Biochemist: What is the starting design, and how does it sit? The target is a DUF4347 domain-containing protein from Nisaea, possibly just one domain, and the binder is a 66-residue minibinder.

Target: MMHAFPVARPSSISSIASSTLFFVDQEVPNPEKILSGLNRGTIVKRLPRTGDALDAIASFAEIRTAPVERIVILSHGSAGSLRLSGQEIDSTALRDAGGALSRIRDALAPDAEIVLMSCATGASTSGRTFLRVLGIMTGATVKAADADIGKTADWEALPSAAILVGKTALASYPHRLGGRTTSGPL

Starting binder: QKLDENTIYIVFPDEGKEYSPEEREAIKKEGEQILKEYKLPKHIEEFKEALKKGKPISVTVPDPLQ

Structural biologist: Every structure and binding effect here is inferred by computation, not observed. The binder's first strand pairs with the target's backbone through Y9 and V11. Binder I8, Y38, P64 and L65 cover a hydrophobic patch around target F60 and I63, while binder E30, E37 and D63 form salt bridges with target R40, R64 and K45, respectively. Each variant is compared with the parent, the best design so far.

Biochemist: Is I10Q/E30W/Y38K predicted to strengthen or weaken the complex?

Structural biologist: Weaken it, and no reliable pose emerges. The variant removes the acid paired with target R40 and swaps the ring covering target I43, F60 and I63 for a charge. Either could hurt, but they are not separated.

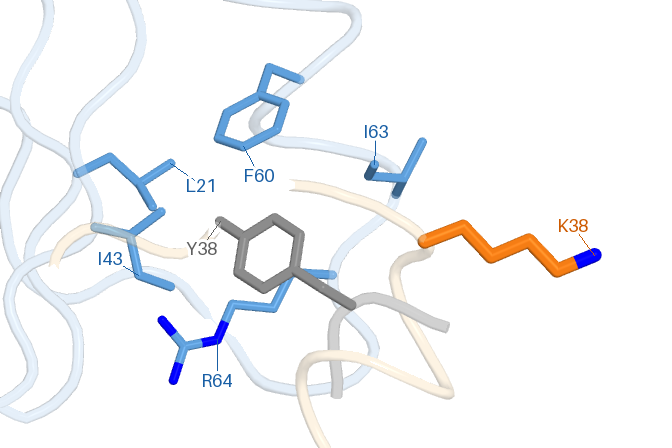
Y38K overlaid on the parent's pose near target I43, F60, I63 and R64, with the old side chain gray, the new one orange and target residues blue. The close-ups each come from a single predicted structure, whose polar contacts are dashed; only those that persist from model to model count as bonds in the text.

Biochemist: True or false: with Y9L, predicted binding falls below the parent's.

Structural biologist: False; it improves, and this becomes the parent. Leucine keeps tyrosine's backbone hydrogen bonding and packing with target V44, and binder I10 now rests against target I43. The strand may seat better, though the contacts change little.

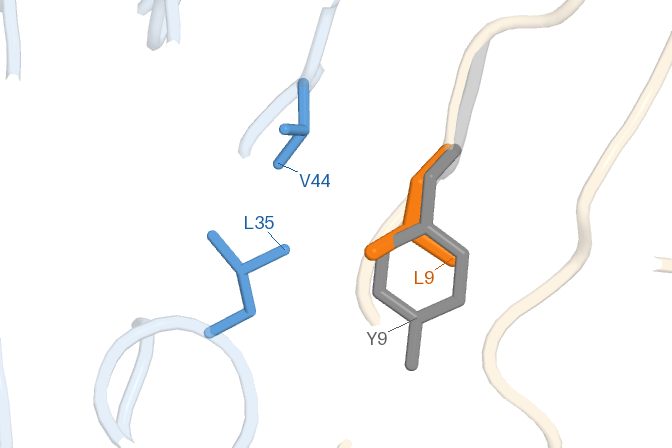
Y9L beside target L35 and V44.

Biochemist: Is P64Q a stronger or weaker binder in the model?

Structural biologist: Weaker, with its placement uncertain. Proline lies against target F60 and I63. A flexible, polar glutamine probably covers them less well and may loosen the binder's tail.

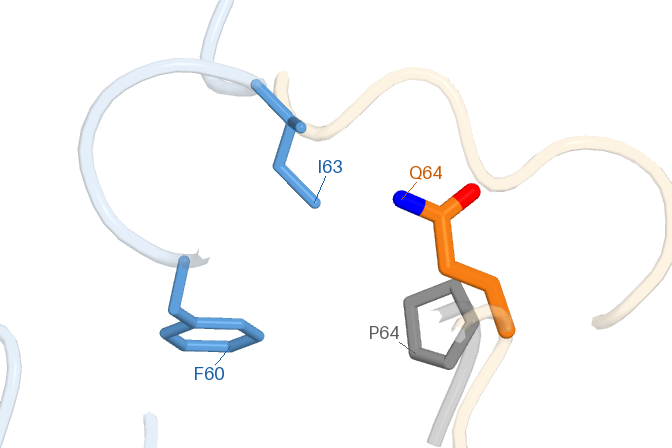
P64Q beside target F60 and I63.

Biochemist: Does D4S/A50S/P56R strengthen or weaken the modelled complex?

Structural biologist: Weakens it, leaving no dependable pose. Binder D4 only grazes target R46 in the parent, and the other two positions make no lasting contact, so the interface offers no explanation.

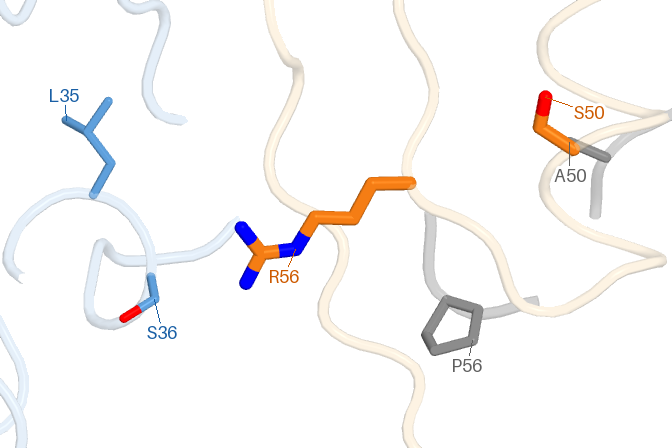
P56R and A50S overlaid on the parent's pose, with target L35 and S36.

Biochemist: True or false: E37N/Y38Q/P64F is expected to bind less well than the parent.

Structural biologist: True, far less well, and it cannot be placed with confidence. It gives up the acid that pairs with target R64, plus the tyrosine and proline covering target F60 and I63. The phenylalanine evidently does not compensate.

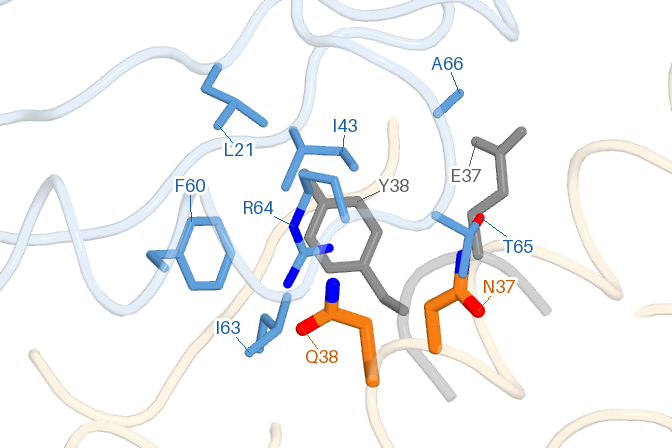
Y38Q and E37N near target F60, I63 and R64.

Biochemist: Is E5S predicted to be stronger or weaker?

Structural biologist: Much weaker, with no trustworthy pose. Binder E5 only brushes target Q26, K45 and R49, which hardly explains so large a drop. Its negative charge may matter beside those basic residues.

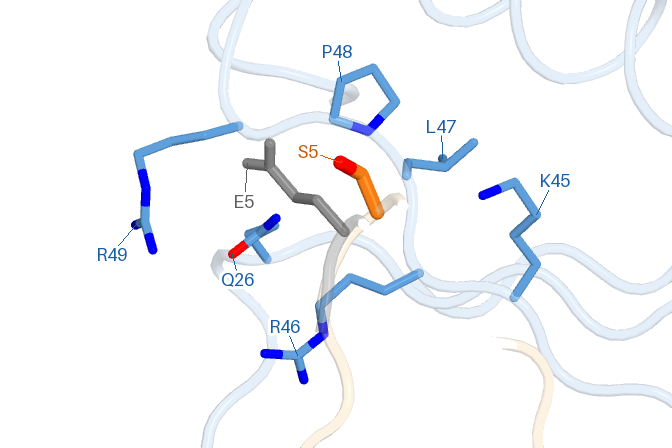
E5S near target Q26, K45 and R49.

Biochemist: Does P13S/A26E/I57V strengthen or weaken the computed complex?

Structural biologist: Strengthens it, so all three carry forward. Binder residues 12 and 13 stop packing on target R40, and binder I34 leaves target G41 and I43. In exchange, binder D14 hydrogen-bonds to target R40's backbone and binder E37 to target T65. Removing proline may let the loop adjust, but that substitution is not isolated.

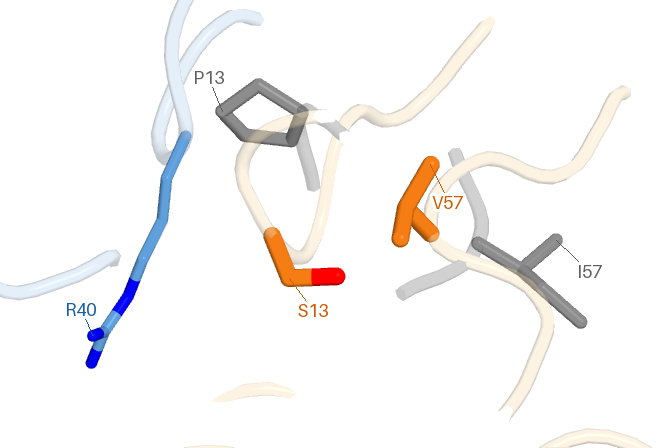
P13S and I57V, with target R40.

Biochemist: True or false: with L40A/K42E/P56R, the model no longer binds as well.

Structural biologist: False; predicted binding is far better, making this the parent. Where proline made no steady contact, arginine hydrogen-bonds to the backbone of target L35 and S36, although binder V11 loses some contacts. Exposed carbonyls at a helix end suit arginine. Still, P56R also appears in an earlier, weaker variant, so the other two substitutions may matter despite staying off the interface.

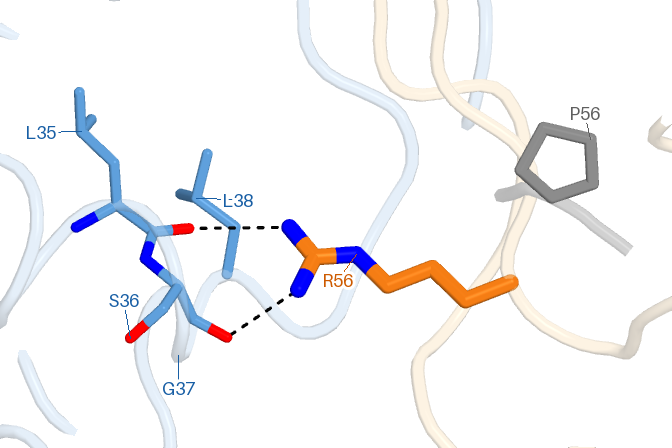
P56R beside target L35, S36, G37 and L38.

Biochemist: Is L3W/E15W/E26L a stronger or weaker predicted binder?

Structural biologist: Neither; it is about on par, so the parent stays. Binder W3 keeps leucine's contacts with target V44 and R46 and adds target V24, P31 and L35. Binder L26 packs against target I13, while W15 finds no steady partner. More hydrophobic contact brings no net gain.

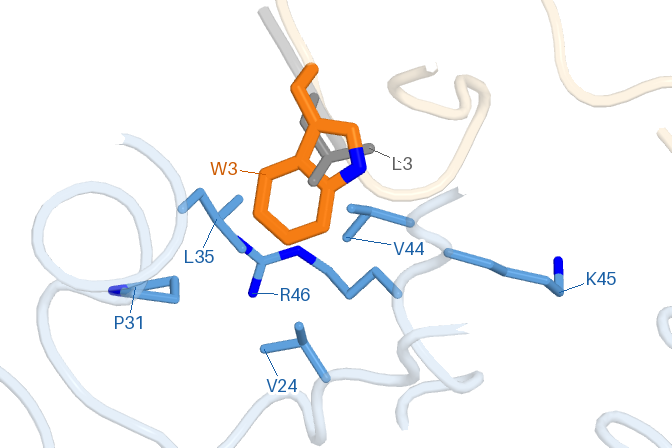
L3W among target V24, P31, L35, V44 and R46.

Biochemist: Does L3E/D4Q/E30S/D63F strengthen or weaken the predicted complex?

Structural biologist: Weakens it greatly, and the binder shifts. Glutamate at position 3 abandons leucine's packing on target V44 and R46. Binder F63 reaches target F60 and I63 but forfeits the salt bridge to target K45, and binder L65 slips off target S59 and F60. Those losses probably outweigh the new contacts.

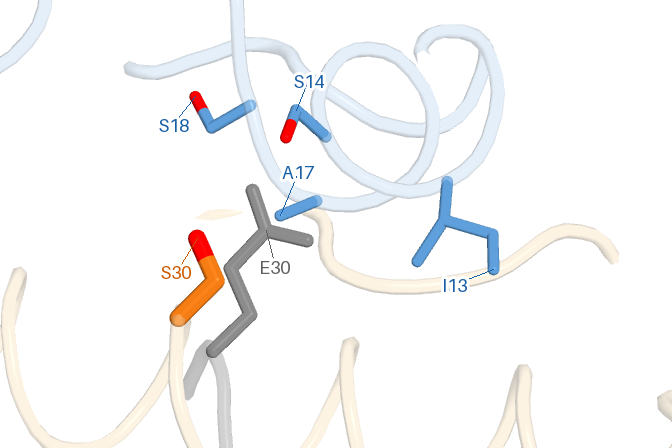
E30S near target I13, S14, A17 and S18.

Biochemist: True or false: I8K/F12L/E30I/R56M lowers the computed affinity.

Structural biologist: True, sharply, and no convincing pose remains. Binder I8 packs on target K45 and F60, so lysine would put a positive charge beside another lysine and an aromatic ring. Methionine also cannot reproduce binder R56's hydrogen bonds. Neither can be blamed alone.

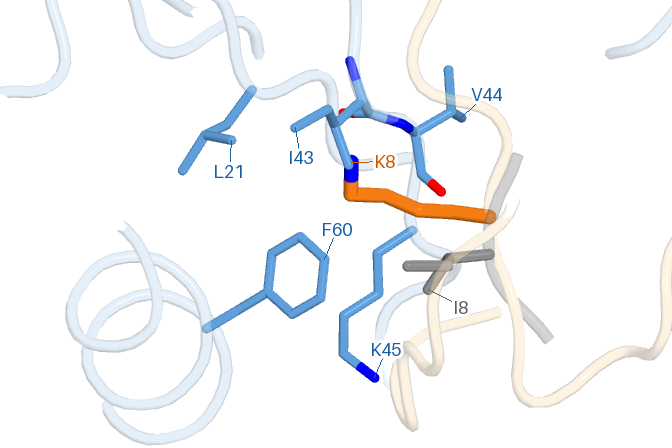
I8K overlaid on the parent's pose near target I43, K45 and F60.

Biochemist: Is I8V/L9F/V11Y/Y38N expected to be stronger or weaker?

Structural biologist: Far weaker. The strand stays paired, and binder Y11 even adds a hydrogen bond to target L35's backbone. But binder V8 misses target K45, and binder N38 trades tyrosine's broad packing for a hydrogen bond to target R64. Uncovering the hydrophobic patch is a plausible cost.

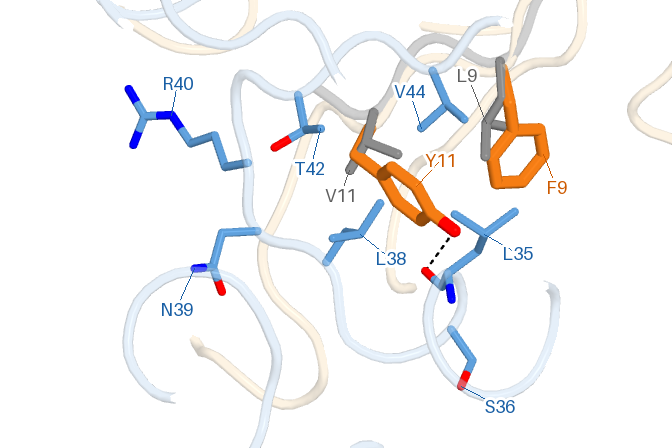
V11Y and L9F near target L35, L38, T42 and V44.

Biochemist: Does L9Y/R56S/L65N strengthen or weaken the complex in the model?

Structural biologist: Neither, and the parent stands. Tyrosine keeps the contacts with target V44, while serine loses arginine's hydrogen bonds. Binder N65 leaves target F60 but still touches target I63 and hydrogen-bonds to target S59's backbone. With binder V11 gaining packing, the changes may cancel. Neither L9 nor R56 looks indispensable to the binder.

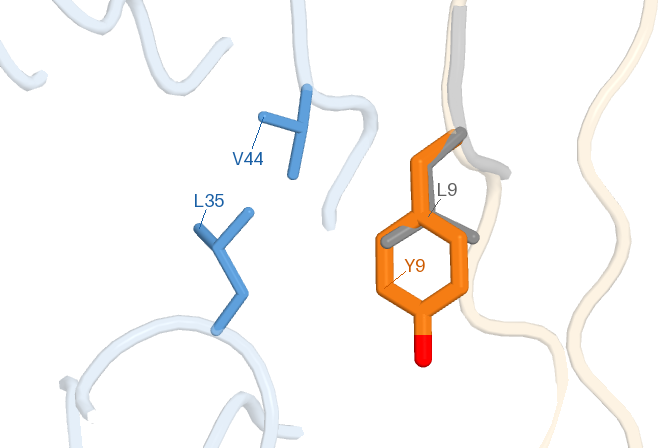
L9Y beside target L35 and V44.

Biochemist: True or false: with K2E/D4S/T7S/H43K, predicted binding drops below the parent's.

Structural biologist: False; it rises, and this is the new parent. The substituted residues barely engage the target, and binder E2 even approaches the like-charged target E32. The benefit may be indirect: binder L3 gains packing on target L35 and a backbone hydrogen bond to target R46, and binder V11 packs on target L38.

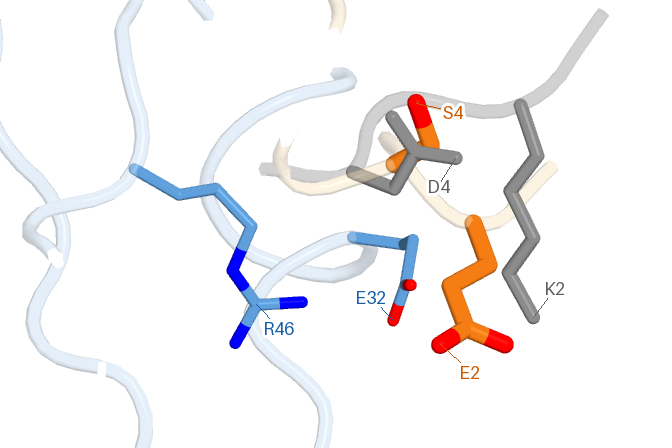
K2E and D4S near target E32 and R46.

Biochemist: Is S4D/L9Y/S13P a stronger or weaker binder as modelled?

Structural biologist: Much weaker. Binder Y9 keeps its backbone pairing but no longer packs on target V44, and binder P13 now leans on target I16. Binder I10 leaves target I43, and binder V11 loses its pairing with target G41. Together, these returns to starting residues seem to unseat part of the strand.

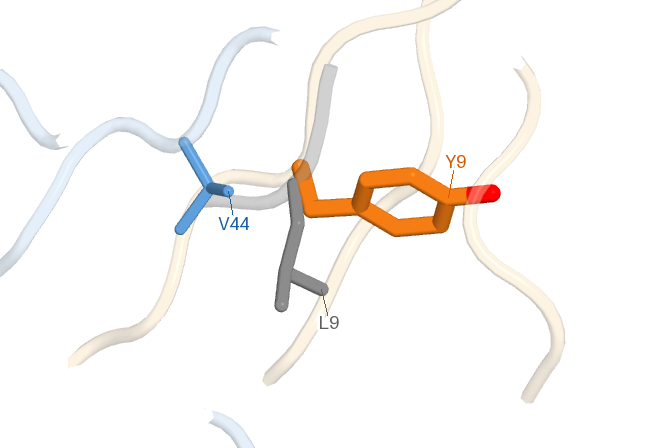
L9Y beside target V44.

Biochemist: Does D14K/I27F/R56Q strengthen or weaken predicted binding?

Structural biologist: Weakens it greatly. Binder K14 exchanges a hydrogen bond with target R40's backbone for one with target N39, bringing positive charge near that arginine. Binder Q56 holds target S36 but loses target L35 and L38, while binder F27 still packs on target R40. Since an earlier variant tolerates losing R56, the charge reversal is a reasonable suspect.

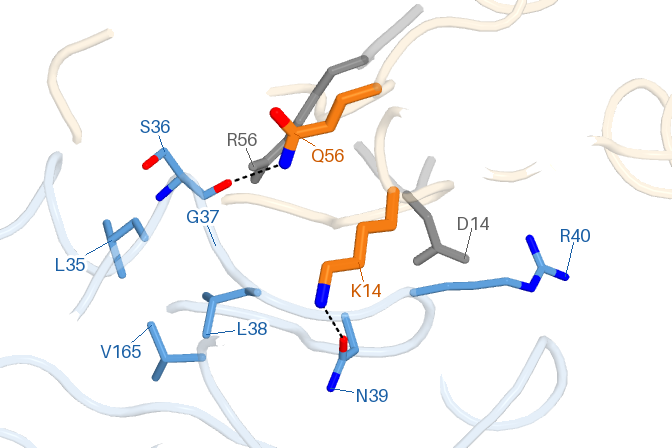
R56Q and D14K near target L35, S36, L38, N39 and R40.

Biochemist: True or false: L3A/E5Y/L65F is computed to bind less well than the parent.

Structural biologist: True, far less well. Alanine loses leucine's hold on target L35, V44 and R46. Tyrosine packs on target P48 but gives up glutamate's salt bridge to target R49, and phenylalanine touches only target I63, leaving target S59 and F60. Both ends of the binder appear to loosen.

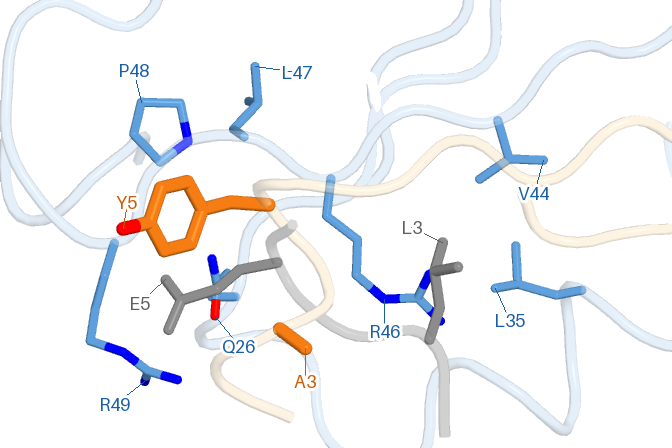
E5Y and L3A near target L35, V44, R46, P48 and R49.

Biochemist: Which design comes out best overall?

Structural biologist: The current parent, which has a confidently modelled interface and is predicted to bind far better than the start. It carries K2E/D4S/T7S/Y9L/P13S/A26E/L40A/K42E/H43K/P56R/I57V.

Final binder: QELSENSILIVFSDEGKEYSPEEREEIKKEGEQILKEYKAPEKIEEFKEALKKGKRVSVTVPDPLQ

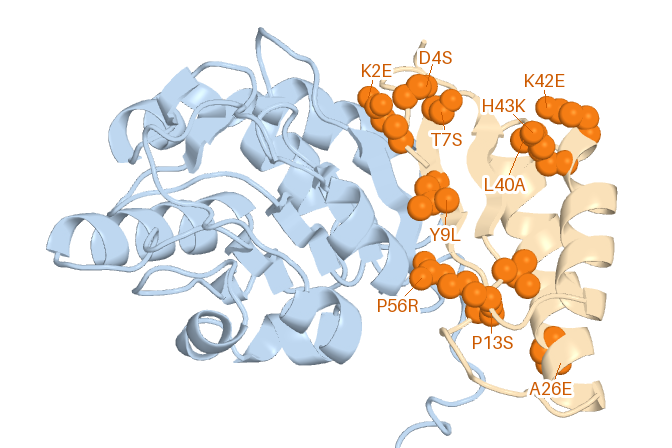
The final complex, with the target pale blue, the binder pale orange and side chains that differ from the start as orange spheres.

Biochemist: So what does this target want from a binder?

Structural biologist: The predictions favor a strand paired with target G41, T42 and V44, with aliphatic side chains at binder positions 8 to 11 and a hydrophobic residue at 3. They favor covering the patch around target F60 and I63 with binder I8, Y38 and L65, keeping P64 alongside.

Around that core, they favor acids at binder 5, 30, 37 and 63, facing target R49, R40, R64 and K45, respectively. Binder D14 and R56 supply hydrogen bonds to the target's backbone, though the arginine can be replaced in some combinations.

They disfavor variants that put polar or charged residues at binder 3, 8, 38 or 64, or remove the acid at 5, and extra bulk alone promises no gain. Most of these preferences come from combined substitutions; only those at positions 5, 9 and 64 have support from single ones.